Designing a minibinder against bacterial IF-3

The target is bacterial translation initiation factor IF-3.

Target sequence: MKPRYSNHEYSKKKALINENIRSKEVRLISDSSQEIVTTQEALRTARNENLDLVCVSTKSDPPICKIMDYGKHLYEQKKKQKLADKKQREAIVDTKEIQFRPATGIGDLKVKAKKVQEFIDDGDKVKLVMKLRGRENAMKDFALEQFHKFVELVENYEYDYKPNIQGNKILAILKKGAIIKNNER

Starting binder: SQARIRENQALIAELREVIGELREEIREPPGGPDAIERKAMTPINREVIGLLERMIERLRAAQ

Co-folded model of the target and the binder:
Amino acid sequence: MKPRYSNHEYSKKKALINENIRSKEVRLISDSSQEIVTTQEALRTARNENLDLVCVSTKSDPPICKIMDYGKHLYEQKKKQKLADKKQREAIVDTKEIQFRPATGIGDLKVKAKKVQEFIDDGDKVKLVMKLRGRENAMKDFALEQFHKFVELVENYEYDYKPNIQGNKILAILKKGAIIKNNER
Amino acid sequence: SQARIRENQALIAELREVIGELREEIREPPGGPDAIERKAMTPINREVIGLLERMIERLRAAQ
């Protein structure tokens, strides 16, 4: 298959399971064996055990497949993602917020950077929100550059949440970094 | 026999390429609305890599 424009090639790589497996045969693997069987036979075996036939590689001929409980893996991954989202949301709510814009004047930037530094030195997390308006929304690369220039005014930090463009905002969360003994200060 | 040795070596080479592919898929960052399905495949891919590595060991021992 030839590469093409990826304008909307946000690729949905759907898991090939059960009836979505189109080959006539599969290489069925387990802890103790491997065997080439017909896809229909493999499907029957999976159904009898209330499991799924999962294709793990199509590059080989026949494709390599394994019988397993795919629903359980998907459920566990959904559960992990839900917990991770909750923890991230709670961290954002509990942090100090500083807002600015790409065109914020240098005097105001220094005041805001000092506040950020004080919060970080005190052990707080800081949510940085750069609001984009009008033409600033069309110039996201420039906005990101201005965001990084602001963050350069702050010392001894790490990202708890890396800068990310969300609609008309750039968000990041800073926290106190590792202590560096020969720090200039 | 020589035919069996050649078949085993060809299969070993194929399995190694599949292992490489699965390792690349594990390193690919999840994204977009289908990220949950991609993340669900990561533990499956790790388990399969282990199985394929053991299969390669068995094929080598049988030579």

All structures and effects on binding described here are computed by a model, not measured.

The first design replaces L with F at position 11, in the binder's first helix, where the leucine rests against target R27. Predicted binding is essentially unchanged, and the starting design stays the running best. The ring keeps R27 and reaches target Q34, but binder E14 and M55 lose their packing on target S60 and I29 respectively, which may cancel the gain.

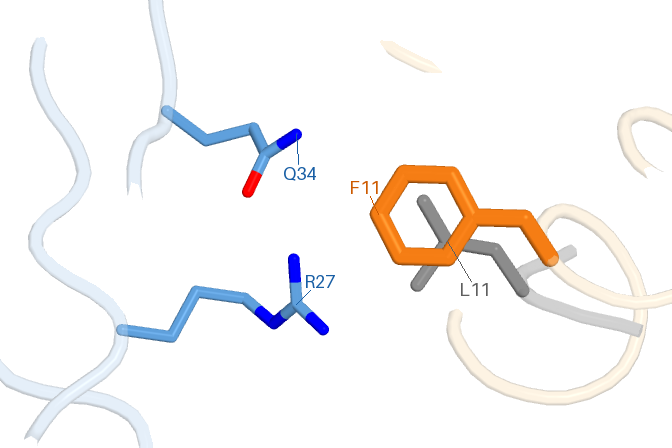
L to F at position 11 beside target R27 and Q34, with the old side chain gray, the new one orange and target residues blue. Throughout, dashed lines are the polar contacts of just the one model drawn; some don't hold up in repeat predictions, and the text doesn't count them.

The next design makes two replacements in the second helix: I to L at position 36, which touches target K78, and L to W at position 51, which lies against target I29, S30, D31 and K66. The pair is predicted to impair binding severely and is dropped. The binder can no longer be placed reliably. Tryptophan may be too bulky for this site, though neither replacement is tested alone.

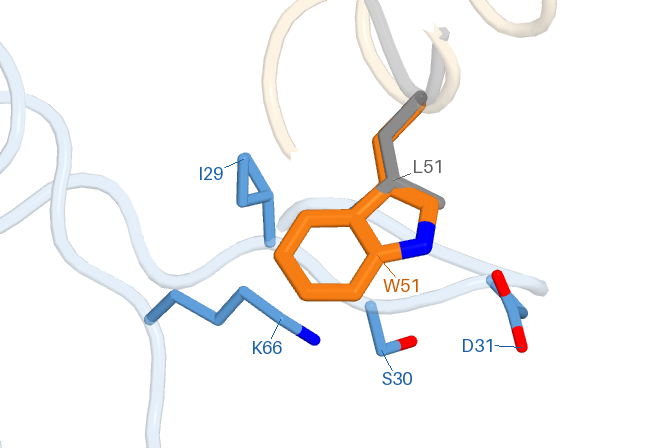
L to W at position 51, laid onto the earlier pose, with target I29, S30, D31 and K66.

L to Y at position 52 comes with R to K at position 58. The leucine only grazes target I29, while the arginine hydrogen-bonds to the backbone of target D31. The modelled interaction gets weaker, so neither is kept. With the binder's placement uncertain, there are no contacts to explain the loss.

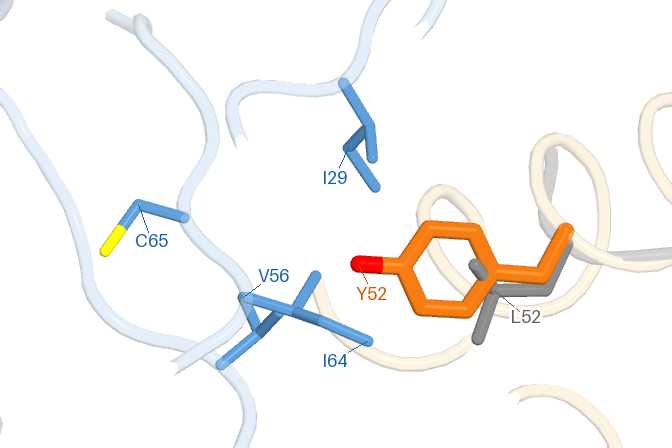
L to Y at position 52, laid onto the earlier pose, with target I29, V56, I64 and C65.

I to Y at position 44 changes a second-helix residue nestled against target M68, Y70 and H73. This replacement alone is predicted to diminish binding sharply, and isoleucine stays. No dependable bound arrangement emerges. This largely hydrophobic patch probably suits a compact aliphatic side chain and cannot fit a long ring with a polar tip.

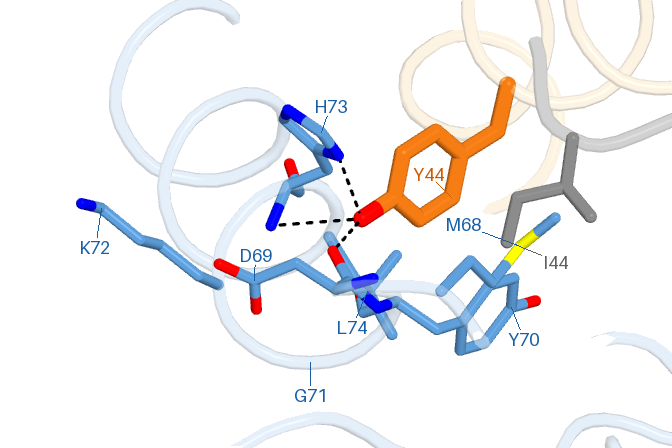
I to Y at position 44 near target M68, Y70, H73 and L74.

Next come P to D at position 29, a loop residue with no consistent target contact, and A to V at position 40, which meets target L74 and Q77. The design is predicted to improve binding and becomes the running best, carrying both replacements forward. Valine keeps the old contacts and adds target Y70 and H73, while binder R58 picks up target S32. Binder D29 remains unengaged. Fuller packing against the target helix is a plausible reason, but the two effects cannot be separated.

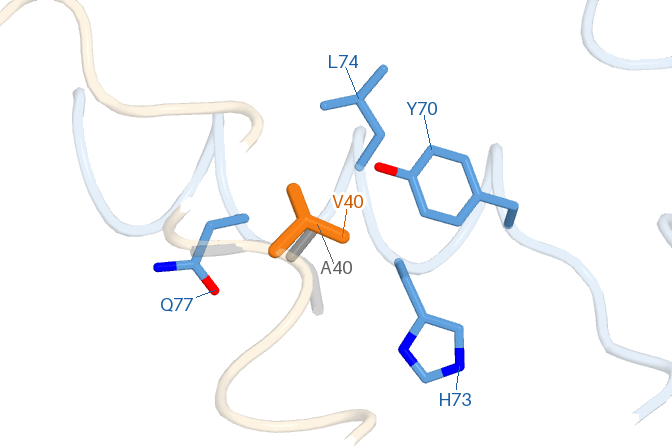
A to V at position 40 with target Y70, H73, L74 and Q77.

V to K at position 18 alters a first-helix residue that sits against target S57 and I64. The modelled interaction holds about level, and valine is retained. Lysine still touches I64 but brings its positive charge close to target R27. New contacts elsewhere, including a salt bridge from binder E14 to R27, may offset that repulsion and some lost packing.

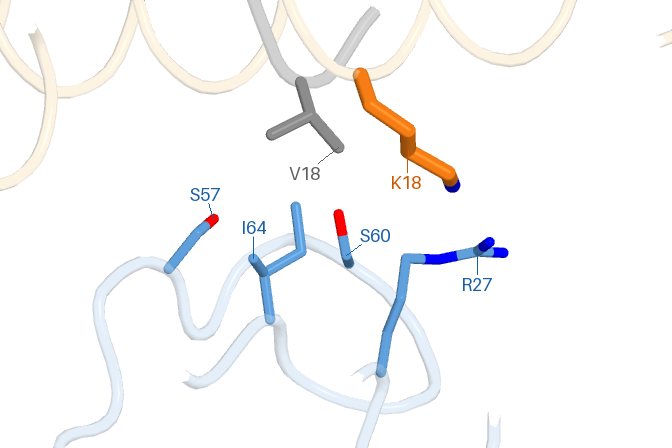
V to K at position 18 with target R27, S57, S60 and I64.

T to I at position 42 changes a second-helix residue that has no lasting contact with the target. It is predicted to boost binding greatly, and this design becomes the running best. The isoleucine makes no lasting contact either, yet the interface shifts. Binder E7 gains a salt bridge to target R27, and binder E7 and N8 hydrogen-bond to target Q34, while binder V18, E21 and V48 give up some packing. The effect seems indirect: isoleucine is more hydrophobic and more helix-friendly than threonine, and may adjust how the binder's helices sit together.

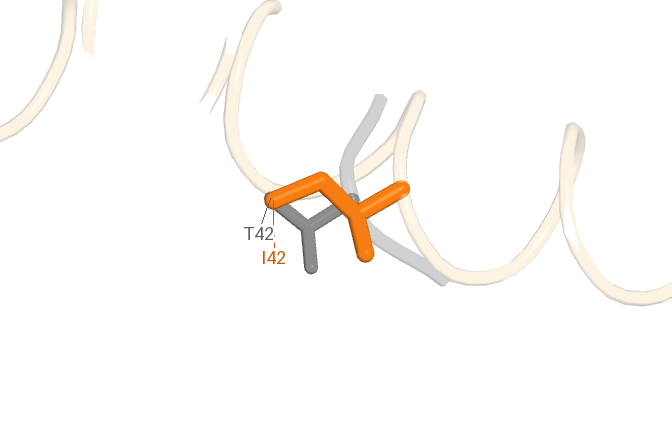
T to I at position 42, with no target residue close enough to be drawn.

R to Q at position 58 replaces the arginine that bonds to the backbone of target D31. Predicted binding hardly moves, so the running best stands. Glutamine loses that bond and only brushes target S32, suggesting that the bond contributes little.

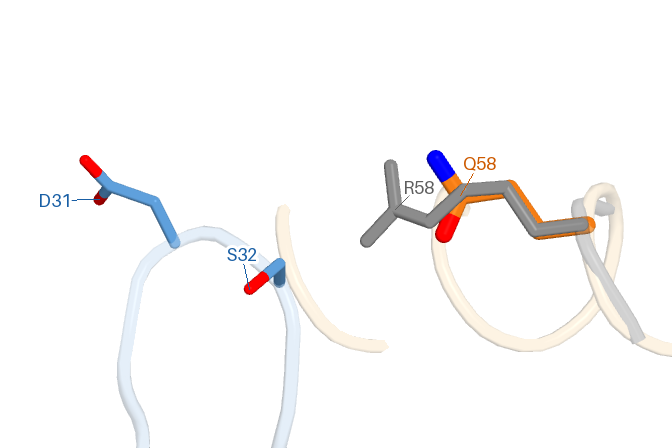
R to Q at position 58 near target D31 and S32.

Another design combines E to M at position 7 with E to W at position 37. Binder E7 pairs with target R27 and Q34, while E37 lightly touches target K13, K14, A15, Y70 and L74. The modelled interaction gets much weaker, and both glutamates stay. Methionine has no stable partner, tryptophan lies against K13 and K14, and hydrogen bonds from binder N8 to target Q34 and binder E14 to target S57 disappear. Removing negative charges near a basic surface is a likely cause, although either replacement could dominate.

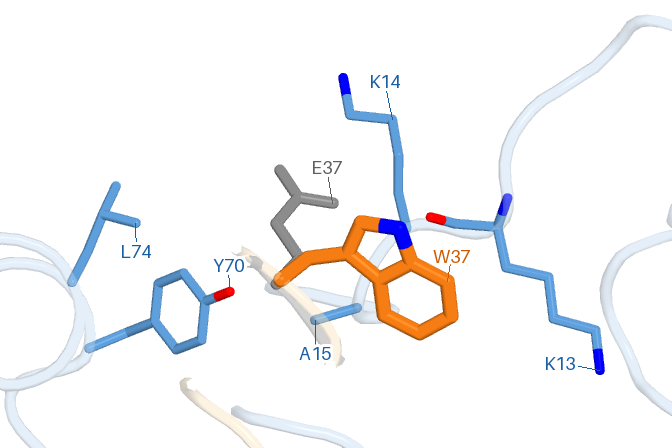
E to W at position 37 with target K13, K14, A15, Y70 and L74.

P to H at position 33 changes a loop residue that does not consistently touch the target in the running best. The prediction is much the same, and proline stays. Histidine finds no regular partner either, which probably explains the indifference.

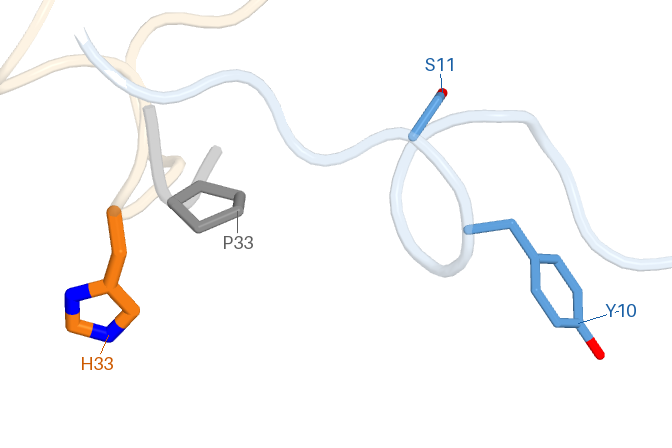
P to H at position 33 near target Y10 and S11.

E to M at position 14 is paired with M to F at position 41. The glutamate hydrogen-bonds to target S57 and S60 and to the backbone of K59 and S60, and the methionine rests on target V54 and V56. Together the replacements are predicted to impair binding heavily, and they are discarded. Binder M14 touches target R27 and S60 without those hydrogen bonds, and F41 meets target A15, V54 and Y70. The polar links of binder E7 and N8 also vanish. Losing this network plausibly matters, though the added ring may share the blame.

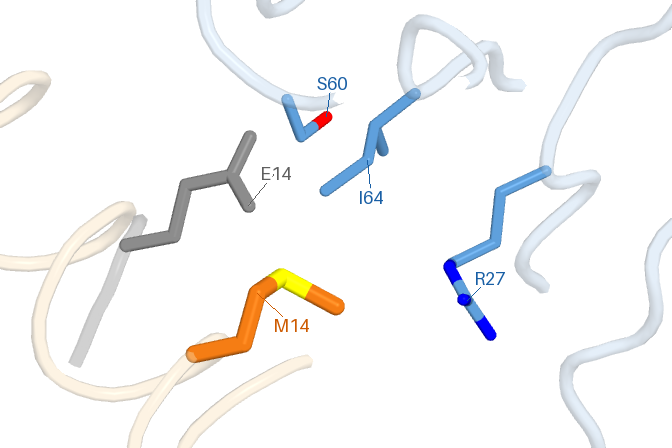
E to M at position 14, with the old binder laid onto the new pose, beside target R27, S60 and I64.

E to N at position 47 accompanies M to Q at position 55. The glutamate skims target H73, and the methionine lies along target S32, S33 and Q34. No clear change in binding is predicted, and neither is adopted. Binder N47 makes no firm contact, while Q55 hydrogen-bonds to the backbone of target S30 and S33. Such bonds may do little more than repay the cost of displacing water.

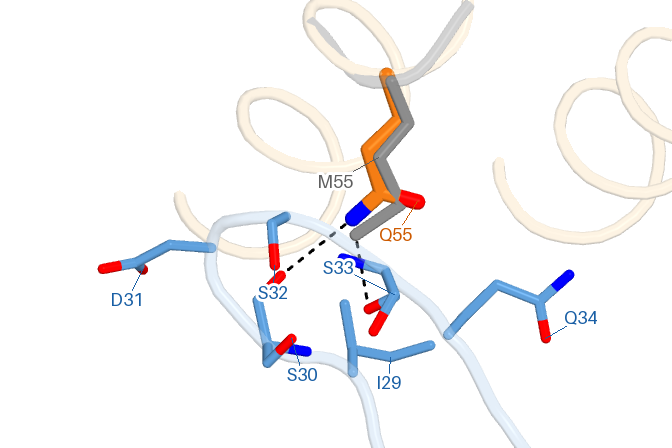
M to Q at position 55 beside target residues I29 through Q34.

E to W at position 25 replaces a first-helix residue that just reaches target K13. The modelled interaction is about as strong as before, leaving the running best in place. Tryptophan leans on target K12, but an exposed loop lysine probably offers the ring little burial.

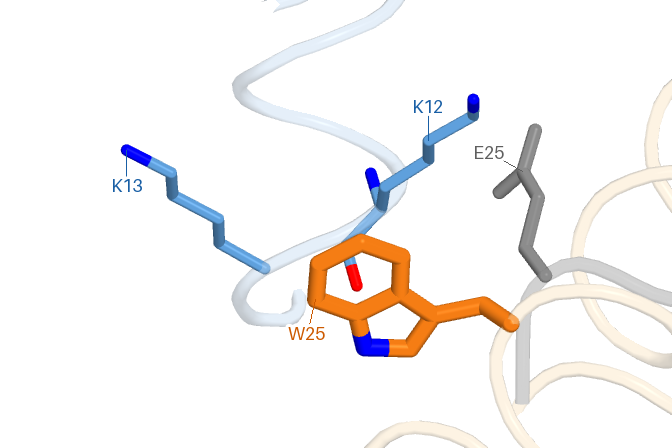
E to W at position 25 with target K12 and K13.

The following design has E to D at position 17, which forms a salt bridge with target K59, and R to N at position 58, which bonds to the backbone of target D31. Predicted binding stays level, and the pair is not carried forward. Aspartate preserves the salt bridge, so a shorter acid appears sufficient. Asparagine loses hold of the target, again suggesting that the backbone bond is dispensable.

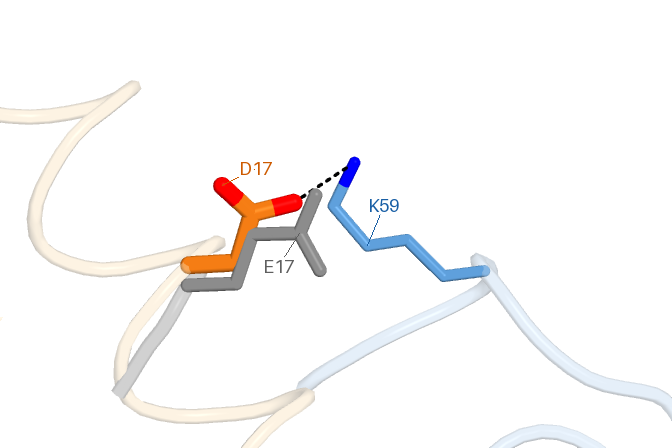
E to D at position 17 beside target K59.

R to Q at position 4 is combined with V to A at position 48. The arginine bonds to the backbone of target Q34, and the valine contacts target I29 and K66. The design is predicted to bind about as well as the running best, which remains. Binder Q4 disengages and A48 keeps only K66. A new salt bridge from binder E47 to K66, and contact between binder L52 and Q34, may compensate.

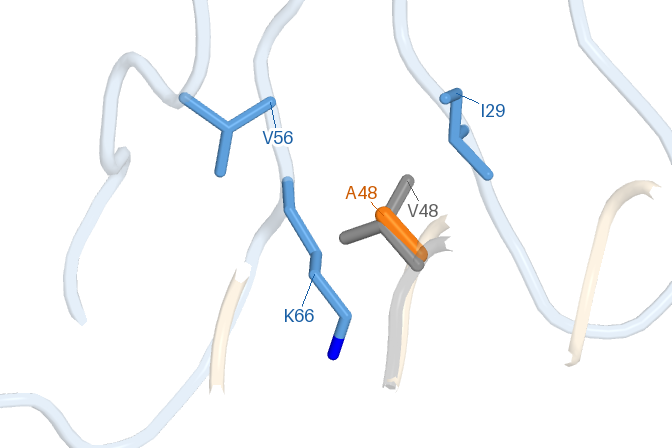
V to A at position 48 with target I29, V56 and K66.

M to Q at position 55 returns alongside R to T at position 58, changing the residues that meet target S32 to Q34 and the backbone of D31. The modelled interaction shows little difference, and neither replacement is kept. Glutamine again bonds to the backbone of target S30 and S33, while threonine has no persistent contact. This target loop seems to accept either packing or hydrogen bonding.

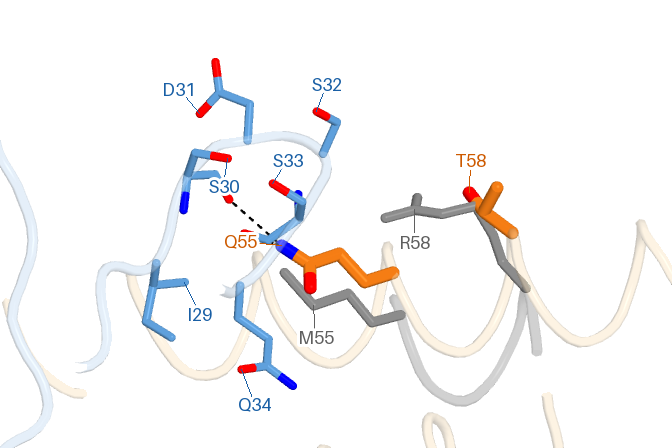
M to Q at position 55 and R to T at position 58 beside target residues I29 through Q34.

The best design overall carries P to D at position 29, A to V at position 40 and T to I at position 42. It is predicted to bind far better than the start, with a confidently modelled interface.

Final binder: SQARIRENQALIAELREVIGELREEIREDPGGPDAIERKVMIPINREVIGLLERMIERLRAAQ

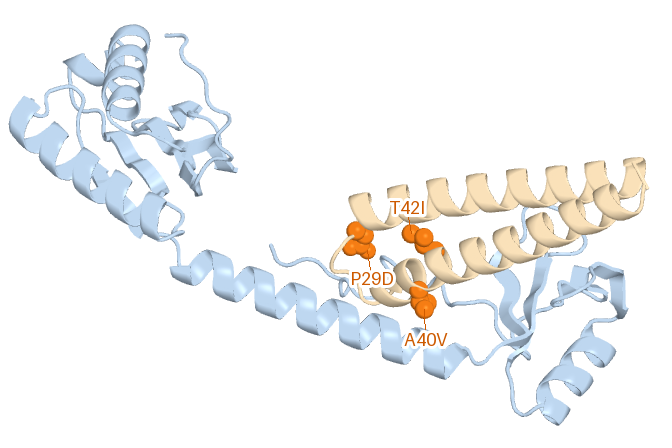
The final complex, with the target pale blue, the binder pale orange and the side chains that differ from the start as orange spheres.

The predictions favor a binder whose second helix presents moderately sized hydrophobic side chains: I36, V40 and I44 along the target helix from Y70 to K78, M41 on target V54 and V56, and L51 against target I29 and K66. They also favor isoleucine at binder position 42, although it has no direct partner. On the first helix they favor acids facing the target's basic and polar groups, with E7 at target R27 and Q34, E14 at target S57 to S60, and either E or D at position 17 beside target K59.

The predictions argue against tyrosine at binder position 44. Less certainly, because these replacements come in pairs, they also argue against aromatic rings at positions 37, 41, 51 and 52 and against removing the acids at 7 and 14. Binder positions 25, 33, 55 and, in the final design, 58 tolerate change, but extra contacts at these edges bring no clear predicted gain.